Interviewer: A leucine on one of the target's helices sits at the center of this site, with the starting antibody's loops gathered around it. The target is the UPF0235 protein DCR71_04990 from Dehalococcoidia.

Its sequence is: MPLDLQNTDESHAKIAVQITPSASKNEVIGMQNDVLRIKISAPPVKGKANKELIDYLSHLLGISKDRLDIIKGHTSKNKLISIEGLSKISVLEKILSDTTR

The starting antibody Fv is: VH: QVQLVQSGAEVKKPGSSVKVSCKASGGNFRKDPFSWVRQAPGQGLEWMGGIQLLLGMTNYAQKFQGRVTITADESTSTAYMELSSLRSEDTAVYYCARGQYVKDESSGRVSAMTDIWGQGTTVTVSS VL: QSALTQPASVSASPGQSITISCTGTSSEIGNNDRISWYQQHPGKAPKLLIFDVSKRPSGVSHRFSGSKSGNTASLTISGLQAEDEADYYCASRLSLVTSVFGTGTKVTVL

A model of the two together, with the target as the first chain:
Amino acid sequence: MPLDLQNTDESHAKIAVQITPSASKNEVIGMQNDVLRIKISAPPVKGKANKELIDYLSHLLGISKDRLDIIKGHTSKNKLISIEGLSKISVLEKILSDTTR
Amino acid sequence: QVQLVQSGAEVKKPGSSVKVSCKASGGNFRKDPFSWVRQAPGQGLEWMGGIQLLLGMTNYAQKFQGRVTITADESTSTAYMELSSLRSEDTAVYYCARGQYVKDESSGRVSAMTDIWGQGTTVTVSS
Amino acid sequence: QSALTQPASVSASPGQSITISCTGTSSEIGNNDRISWYQQHPGKAPKLLIFDVSKRPSGVSHRFSGSKSGNTASLTISGLQAEDEADYYCASRLSLVTSVFGTGTKVTVL
Repeated sequence: MPLDLQNTDESHAKIAVQITPSASKNEVIGMQNDVLRIKISAPPVKGKANKELIDYLSHLLGISKDRLDIIKGHTSKNKLISIEGLSKISVLEKILSDTTR
Repeated sequence: QVQLVQSGAEVKKPGSSVKVSCKASGGNFRKDPFSWVRQAPGQGLEWMGGIQLLLGMTNYAQKFQGRVTITADESTSTAYMELSSLRSEDTAVYYCARGQYVKDESSGRVSAMTDIWGQGTTVTVSS
Repeated sequence: QSALTQPASVSASPGQSITISCTGTSSEIGNNDRISWYQQHPGKAPKLLIFDVSKRPSGVSHRFSGSKSGNTASLTISGLQAEDEADYYCASRLSLVTSVFGTGTKVTVL
């Protein structure tokens, strides 16, 4: 595994997110009280919003989906996401470097 | 091309406040981090604080905590630094600086590179 | 937060190489690759020379190189030229918005 700046083969970021499903597009819209706020373009039914969230994060972070896991909040807009092999600062840097809308 | 243009020089009395502006053109104002760095005459660079709008992050050096406020106005692409309760030792050149993100294609790692600096704003505090 | 430690001054003759050290803690330097170097001529804003320990921005001469060993980062200027006479600062980025600078080094070209 490539090492992160913070000696991160053992880094395993846990990121609190709040999703807004049924949005017109996927978008990180901000962070408040250490909770990342994300619009998701899928409805909150039959796991569709969860699948879209994982797909979006996989694309946004440039990592495979098997490094991403929803560890809390499967049925809630408030979720805790586990991200294997990245530090929190590296996750946030990747979000900030994304040029897509 | 990214440019940072700062407000003009100021002469202030002790106990007053100063608010320095930094207008950005180019880049991504909401995603790019901004820093404020000062330099007293004959002294080194001193980090005062920084802001990143998208994620709502702001932090200040402990030395300035309680006296410095850093804000940004997205509608005008302008960052601000306000320093209150001015003293003679606050006489300095105040710089704003902006990071840009660089992706290393071979590793996929991302860095923020602080390569764009404003021209500096001289603040003189005298009685 | 204490400034990173640099020598106050370094001097050499044109054509020679110099190395400027920058020492901090493990969280500032040893385990942190977000380290930059800046050049500042009198009356001018700082100019970025090196980021991420050893990377050069576009347009910066290959005469400038950076490295790190333990808690010490180093800037090397090879083939010293008159225009290299300036102040040099290292910096470490501790978070998305937080940085710390070194104490600064005056380079004199003899």

How should we read the results?

Designer: Every structure and outcome here is a model's prediction, with no laboratory measurement behind it. Numbering is sequential along each chain. H: marks the antibody's heavy chain, L: its light chain, and unprefixed residues belong to the target. That central leucine is Leu96, on a helix running from Ile89 to Ser97, beside a strand from Val28 to Gln32.

Interviewer: What does H:R109K do in CDR-H3?

Designer: Predicted binding is essentially unchanged, so the starting design remains the running best. The arginine hydrogen-bonds to the backbone of Leu3, whereas the lysine forms a salt bridge with Asp9. Trading one polar contact near the target's N-terminus for another appears to be an even exchange.

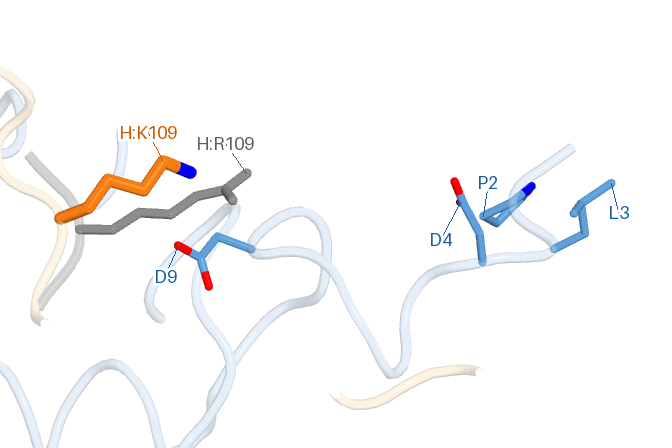
H:R109K near Leu3 and Asp9, with the old side chain in gray, the new one in orange and target residues in blue. These views use one predicted model apiece and draw its polar contacts as dashes; some don't hold up in repeat predictions, and the text doesn't count them.

Interviewer: And H:L55F, in CDR-H2?

Designer: The calculation has no real preference, and the leucine stays. It lies against Met31, Leu92 and Leu96, a hydrophobic patch between strand and helix. Phenylalanine also reaches Leu36 and Ile95, but H:Met57 loses its contact with Met31, which may offset the gain.

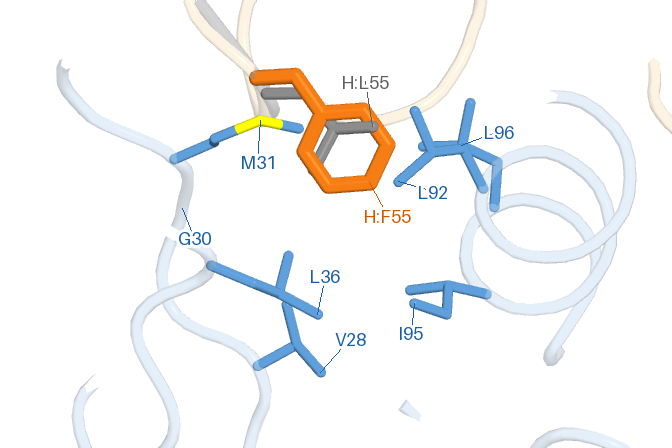
H:L55F among Met31, Leu36, Leu92, Ile95 and Leu96.

Interviewer: What about H:L54F with H:G56S, in the same loop?

Designer: The pair is predicted to stabilize the complex and becomes the running best. H:Leu54 touches Ile29 and Leu96, and the broader phenylalanine ring also covers Val28 and Gly30. H:Ser56 hydrogen-bonds to the backbone of Met31, where glycine had no steady contact. The pose shifts, and H:Lys31 loses its bond to the Asp98 backbone in this model. Both changes plausibly improve the grip on the strand, though this variant cannot divide the credit.

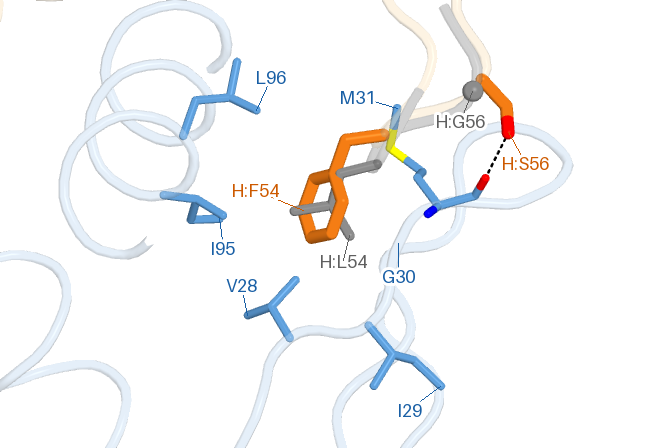
H:L54F and H:G56S beside Val28, Ile29, Gly30, Met31 and Leu96.

Interviewer: How does L:L96I fare in CDR-L3?

Designer: Predicted binding is improved, and the isoleucine is carried forward. The leucine rests on Ile89, Leu92 and Leu96, while isoleucine keeps only Leu92 and Leu96 as the pose shifts. Its branch near the backbone may fit the helix better, but the contacts alone do not explain the gain.

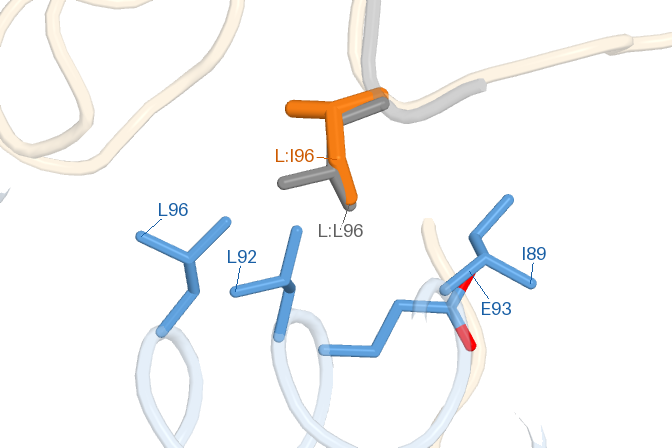
L:L96I facing Ile89, Leu92, Glu93 and Leu96.

Interviewer: Suppose CDR-H2 takes H:F54V and H:L55M.

Designer: That is strongly disfavored by the calculation, and neither change is kept. Valine touches only Leu96, giving up the phenylalanine's contacts from Val28 to Gly30. Methionine adds Leu36 and Ile95, and the backbone hydrogen bond with Met31 passes from position H:54 to H:55. Meanwhile H:Arg30 loses its bond to Ile29, and H:Met57 leaves Met31. Uncovering the strand is a likely cost, although the changes are not separated.

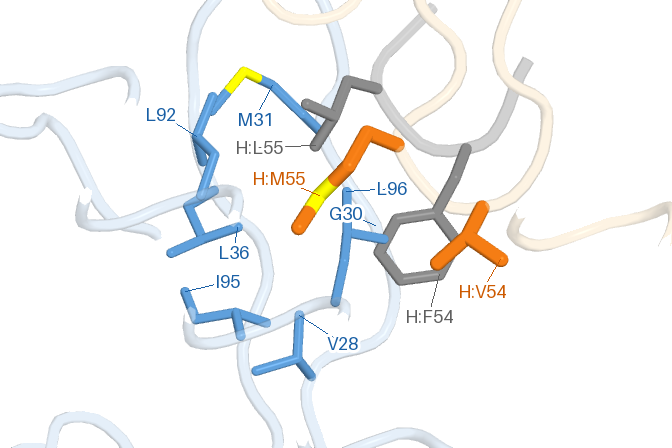
H:F54V and H:L55M near Val28, Gly30, Met31, Leu92 and Leu96.

Interviewer: What happens with H:P33L in CDR-H1 and H:Q100R in CDR-H3?

Designer: The calculation favors this variant, making it the new running best. Neither position has steady contact with the target, before or after. Elsewhere, H:Ser56 gains a hydrogen bond to Gln32, H:Tyr101 meets Glu93 and L:Ile96 reaches Ile89, while H:Met57 loses Met31. The effect is presumably indirect, perhaps through how the loops settle, and cannot be assigned to either change.

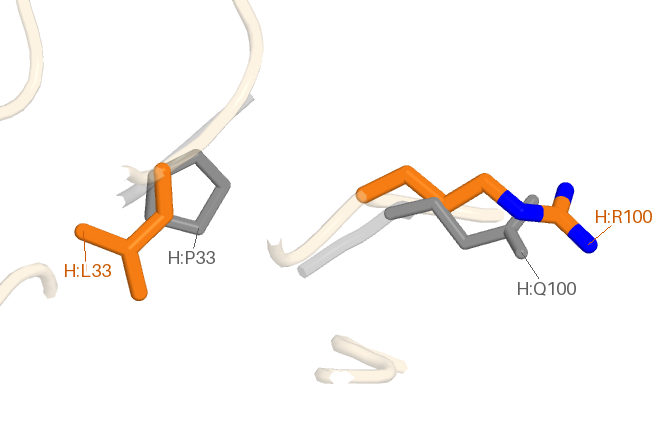
H:P33L and H:Q100R, with no target residue near enough to be drawn.

Interviewer: And H:F54R on its own?

Designer: It is predicted to destabilize the complex, so phenylalanine stays. Arginine hydrogen-bonds to the Val28 backbone and still touches Val28 and Leu96, but no longer covers Ile29 and Gly30. The pose shifts. H:Arg30 and H:Lys31 lose their holds on the target, including the Asp98 bond that the running best has regained, and small gains elsewhere do not compensate. A flexible, charged side chain seems a poor substitute for a flat ring here.

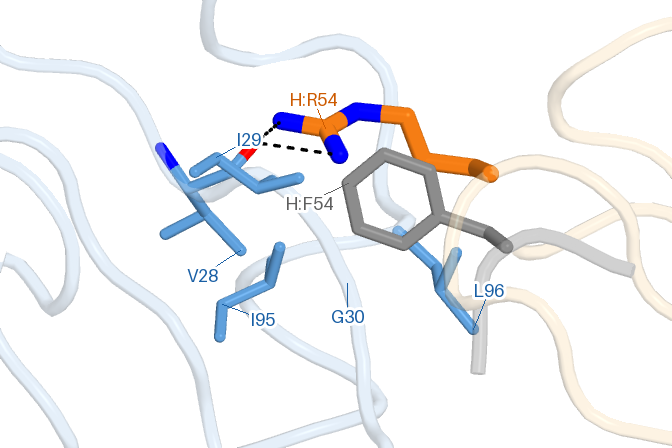
H:F54R beside Val28, Ile29, Gly30 and Leu96.

Interviewer: How about H:N28I in CDR-H1 together with L:I96L?

Designer: Predicted binding is reduced, and both are dropped. H:Asn28 only grazes Arg101, while its replacement rests on Thr99. The restored light-chain leucine picks up Leu5 and Glu93 but loses the target's Leu96. That agrees with the earlier preference for isoleucine, though the heavy-chain change may contribute.

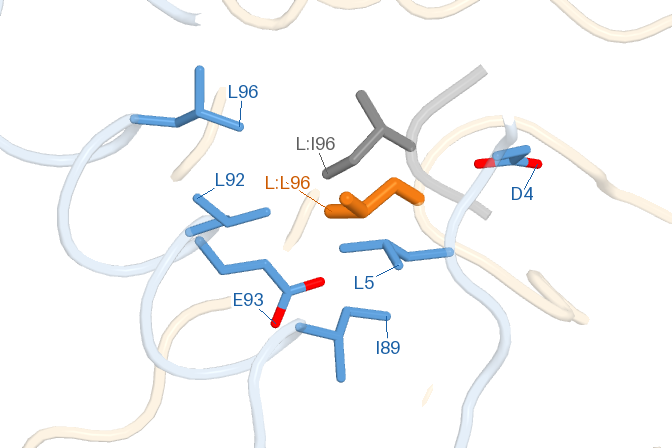
L:I96L near Leu5, Ile89, Leu92, Glu93 and Leu96.

Interviewer: What comes of H:G108N in CDR-H3 with L:S95N in CDR-L3?

Designer: Predicted binding stays about level, and the running best stands. H:Asn108 retains the glycine's backbone hydrogen bond to Lys94 and adds bonds to the backbone of Leu61 and Gly62. Position L:95 just brushes Ile89 either way, and L:Ile96 loses that residue. Exposed hydrogen bonds often gain little because they replace bonds to water, which may apply here.

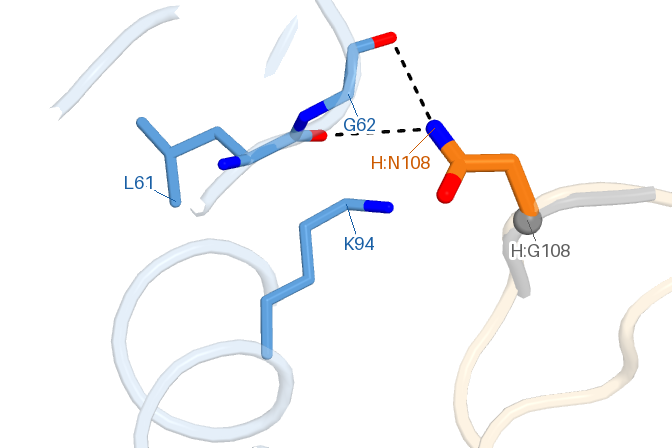
H:G108N with Leu61, Gly62 and Lys94.

Interviewer: What if H:F54L and L:I96L restore both starting leucines?

Designer: The calculation disfavors the pair, so it is set aside. H:Leu54 keeps Ile29, Leu96 and the backbone bond with Met31, but uncovers Val28 and Gly30. L:Leu96 trades the target's Leu96 for Glu93. The pose shifts, and H:Ser56 loses Gln32. Poorer coverage of either the strand or the central leucine could account for the result.

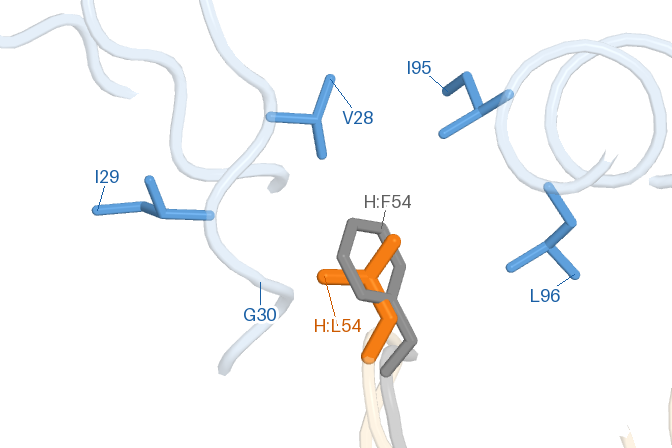
H:F54L next to Val28, Ile29, Gly30 and Leu96.

Interviewer: And H:F54Y, paired with H:S107T in CDR-H3?

Designer: Together they are predicted to destabilize the complex, and neither is adopted. Tyrosine preserves the phenylalanine's contacts and adds a hydrogen bond to the Val28 backbone, while position H:107 has no steady contact with either residue. The contacts therefore leave the loss unexplained. Taking the hydroxyl out of water might cost more than its bond returns, but the threonine could also matter.

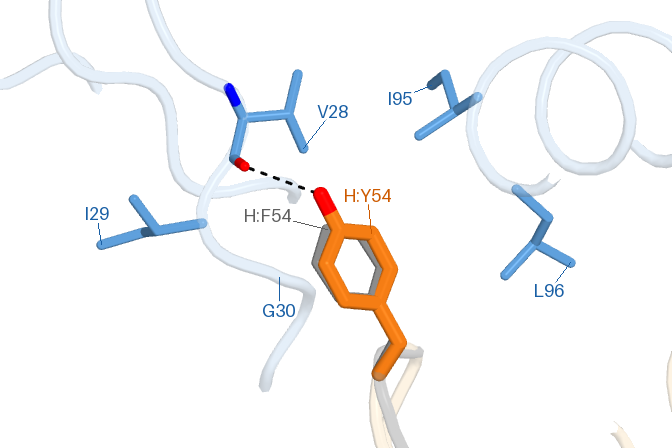
H:F54Y against Val28, Ile29, Gly30 and Leu96.

Interviewer: What about H:F54Y with L:R34F, in CDR-L1?

Designer: Predicted binding is sharply reduced, leaving the running best in place. The tyrosine makes the same contacts as before. L:Arg34 lies against Ile89 and forms a salt bridge with Glu93, whereas phenylalanine merely touches Glu93, as L:Ile96 now does too. L:Arg93 also loses its salt bridge to that glutamate. Since the other tyrosine variant suffers less, leaving this negative charge without its partners probably adds to the penalty.

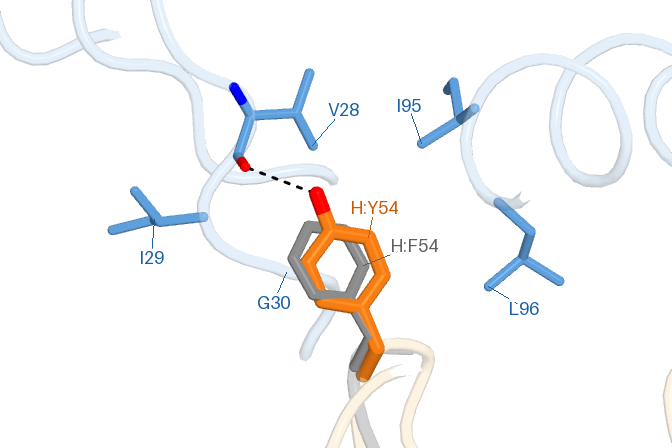
H:F54Y in this variant, with Val28, Ile29, Gly30 and Leu96.

Interviewer: How does the calculation treat H:K31A, in CDR-H1?

Designer: It is roughly neutral, so the lysine is retained. Lysine touches Leu96 and hydrogen-bonds to the Asp98 backbone, while alanine rests on Thr99. H:Asn28 and H:Phe54 also gain contacts with Thr99, suggesting that the target's tail can settle another way and make up the difference.

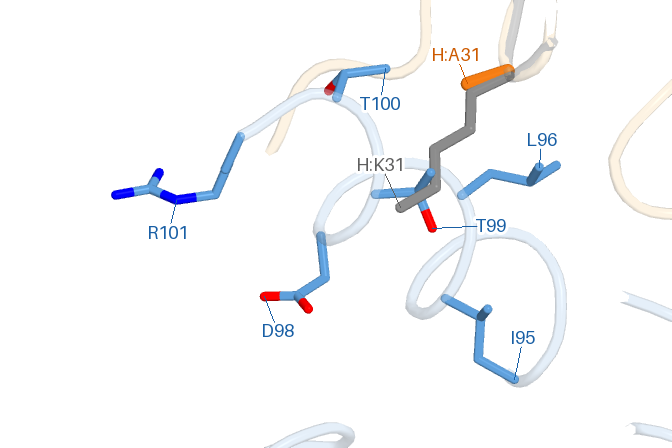
H:K31A near Leu96, Asp98 and Thr99.

Interviewer: And L:R34K with L:I96Q?

Designer: This variant is predicted to destabilize the complex severely and is discarded. Lysine preserves the salt bridge with Glu93 but loses Ile89. Glutamine holds only Leu92, giving up Ile89 and Leu96. Keeping the charge is not enough in this pairing. The likely problem is lost hydrophobic contact along the helix, though each change's share is unknown.

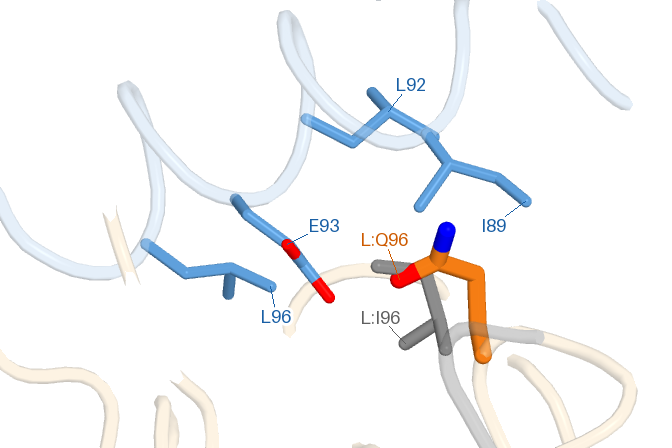
L:I96Q opposite Ile89, Leu92, Glu93 and Leu96.

Interviewer: What do H:R30P in CDR-H1 and H:V110A in CDR-H3 do?

Designer: They leave predicted binding much the same and are not carried forward. Proline gives up the arginine's hydrogen bond to the Ile29 backbone. Alanine keeps the valine's contacts with Glu93 and Lys94 but misses Ser97. Neither lost contact seems essential, so losing H:Arg30's bond probably does not explain the earlier setbacks by itself.

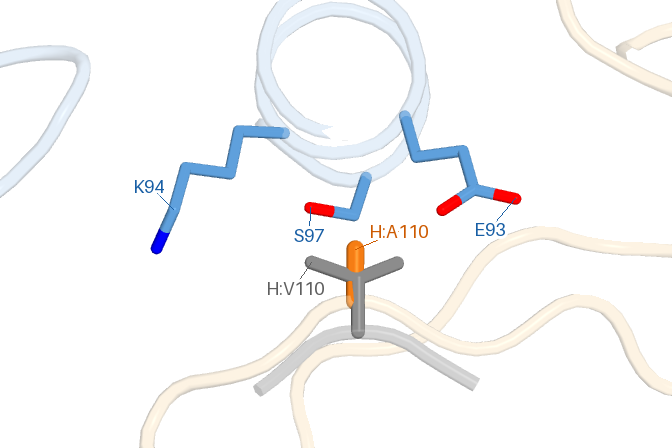
H:V110A beside Glu93, Lys94 and Ser97.

Interviewer: And H:Y101L with H:R109T, both in CDR-H3?

Designer: The calculation sees little difference, and the running best holds. Leucine covers Glu93, Leu96 and Ser97 just as tyrosine does, so a ring appears unnecessary there. Position H:109 has no steady contact in either design, and H:Met57 returns to Met31.

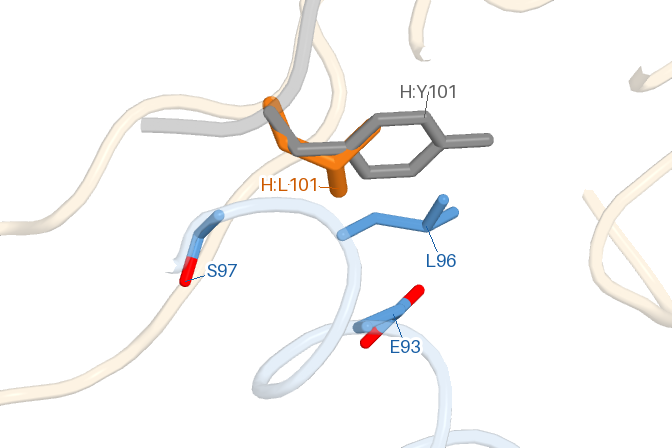
H:Y101L against Glu93, Leu96 and Ser97.

Interviewer: Which design is best overall?

Designer: The one carrying H:P33L, H:L54F, H:G56S, H:Q100R and L:L96I. Its predicted binding is greatly improved over the start, and the model is confident in its interface.

Its sequences are: VH: QVQLVQSGAEVKKPGSSVKVSCKASGGNFRKDLFSWVRQAPGQGLEWMGGIQLFLSMTNYAQKFQGRVTITADESTSTAYMELSSLRSEDTAVYYCARGRYVKDESSGRVSAMTDIWGQGTTVTVSS VL: QSALTQPASVSASPGQSITISCTGTSSEIGNNDRISWYQQHPGKAPKLLIFDVSKRPSGVSHRFSGSKSGNTASLTISGLQAEDEADYYCASRLSIVTSVFGTGTKVTVL

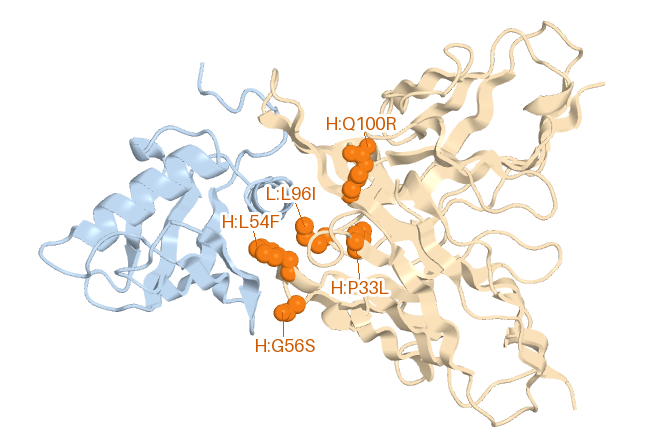
The whole final complex, with the target in pale blue, the binder in pale orange and side chains that differ from the start as orange spheres.

Interviewer: So what does this target want from a binder?

Designer: The predictions favor hydrophobic cover around Leu96, joined to a grip on the neighboring strand. That means phenylalanine at H:54 across Val28 to Gly30, leucine or phenylalanine at H:55 against Met31 and Leu92, and isoleucine at L:96 along the helix. Polar support comes from H:Ser56 at Met31 and Gln32, and from L:Arg34 and L:Arg93 at Glu93. H:Leu33 and H:Arg100 are favored as a pair, apparently indirectly, while H:30, H:31, H:101 and H:108 to H:110 tolerate the changes tried.

The calculation argues against arginine at H:54 and leucine at L:96. From paired changes, it also cautions against smaller side chains or tyrosine at H:54, a polar residue at L:96, and replacing L:Arg34. Extra hydrogen bonds alone are no reliable route to better predicted binding.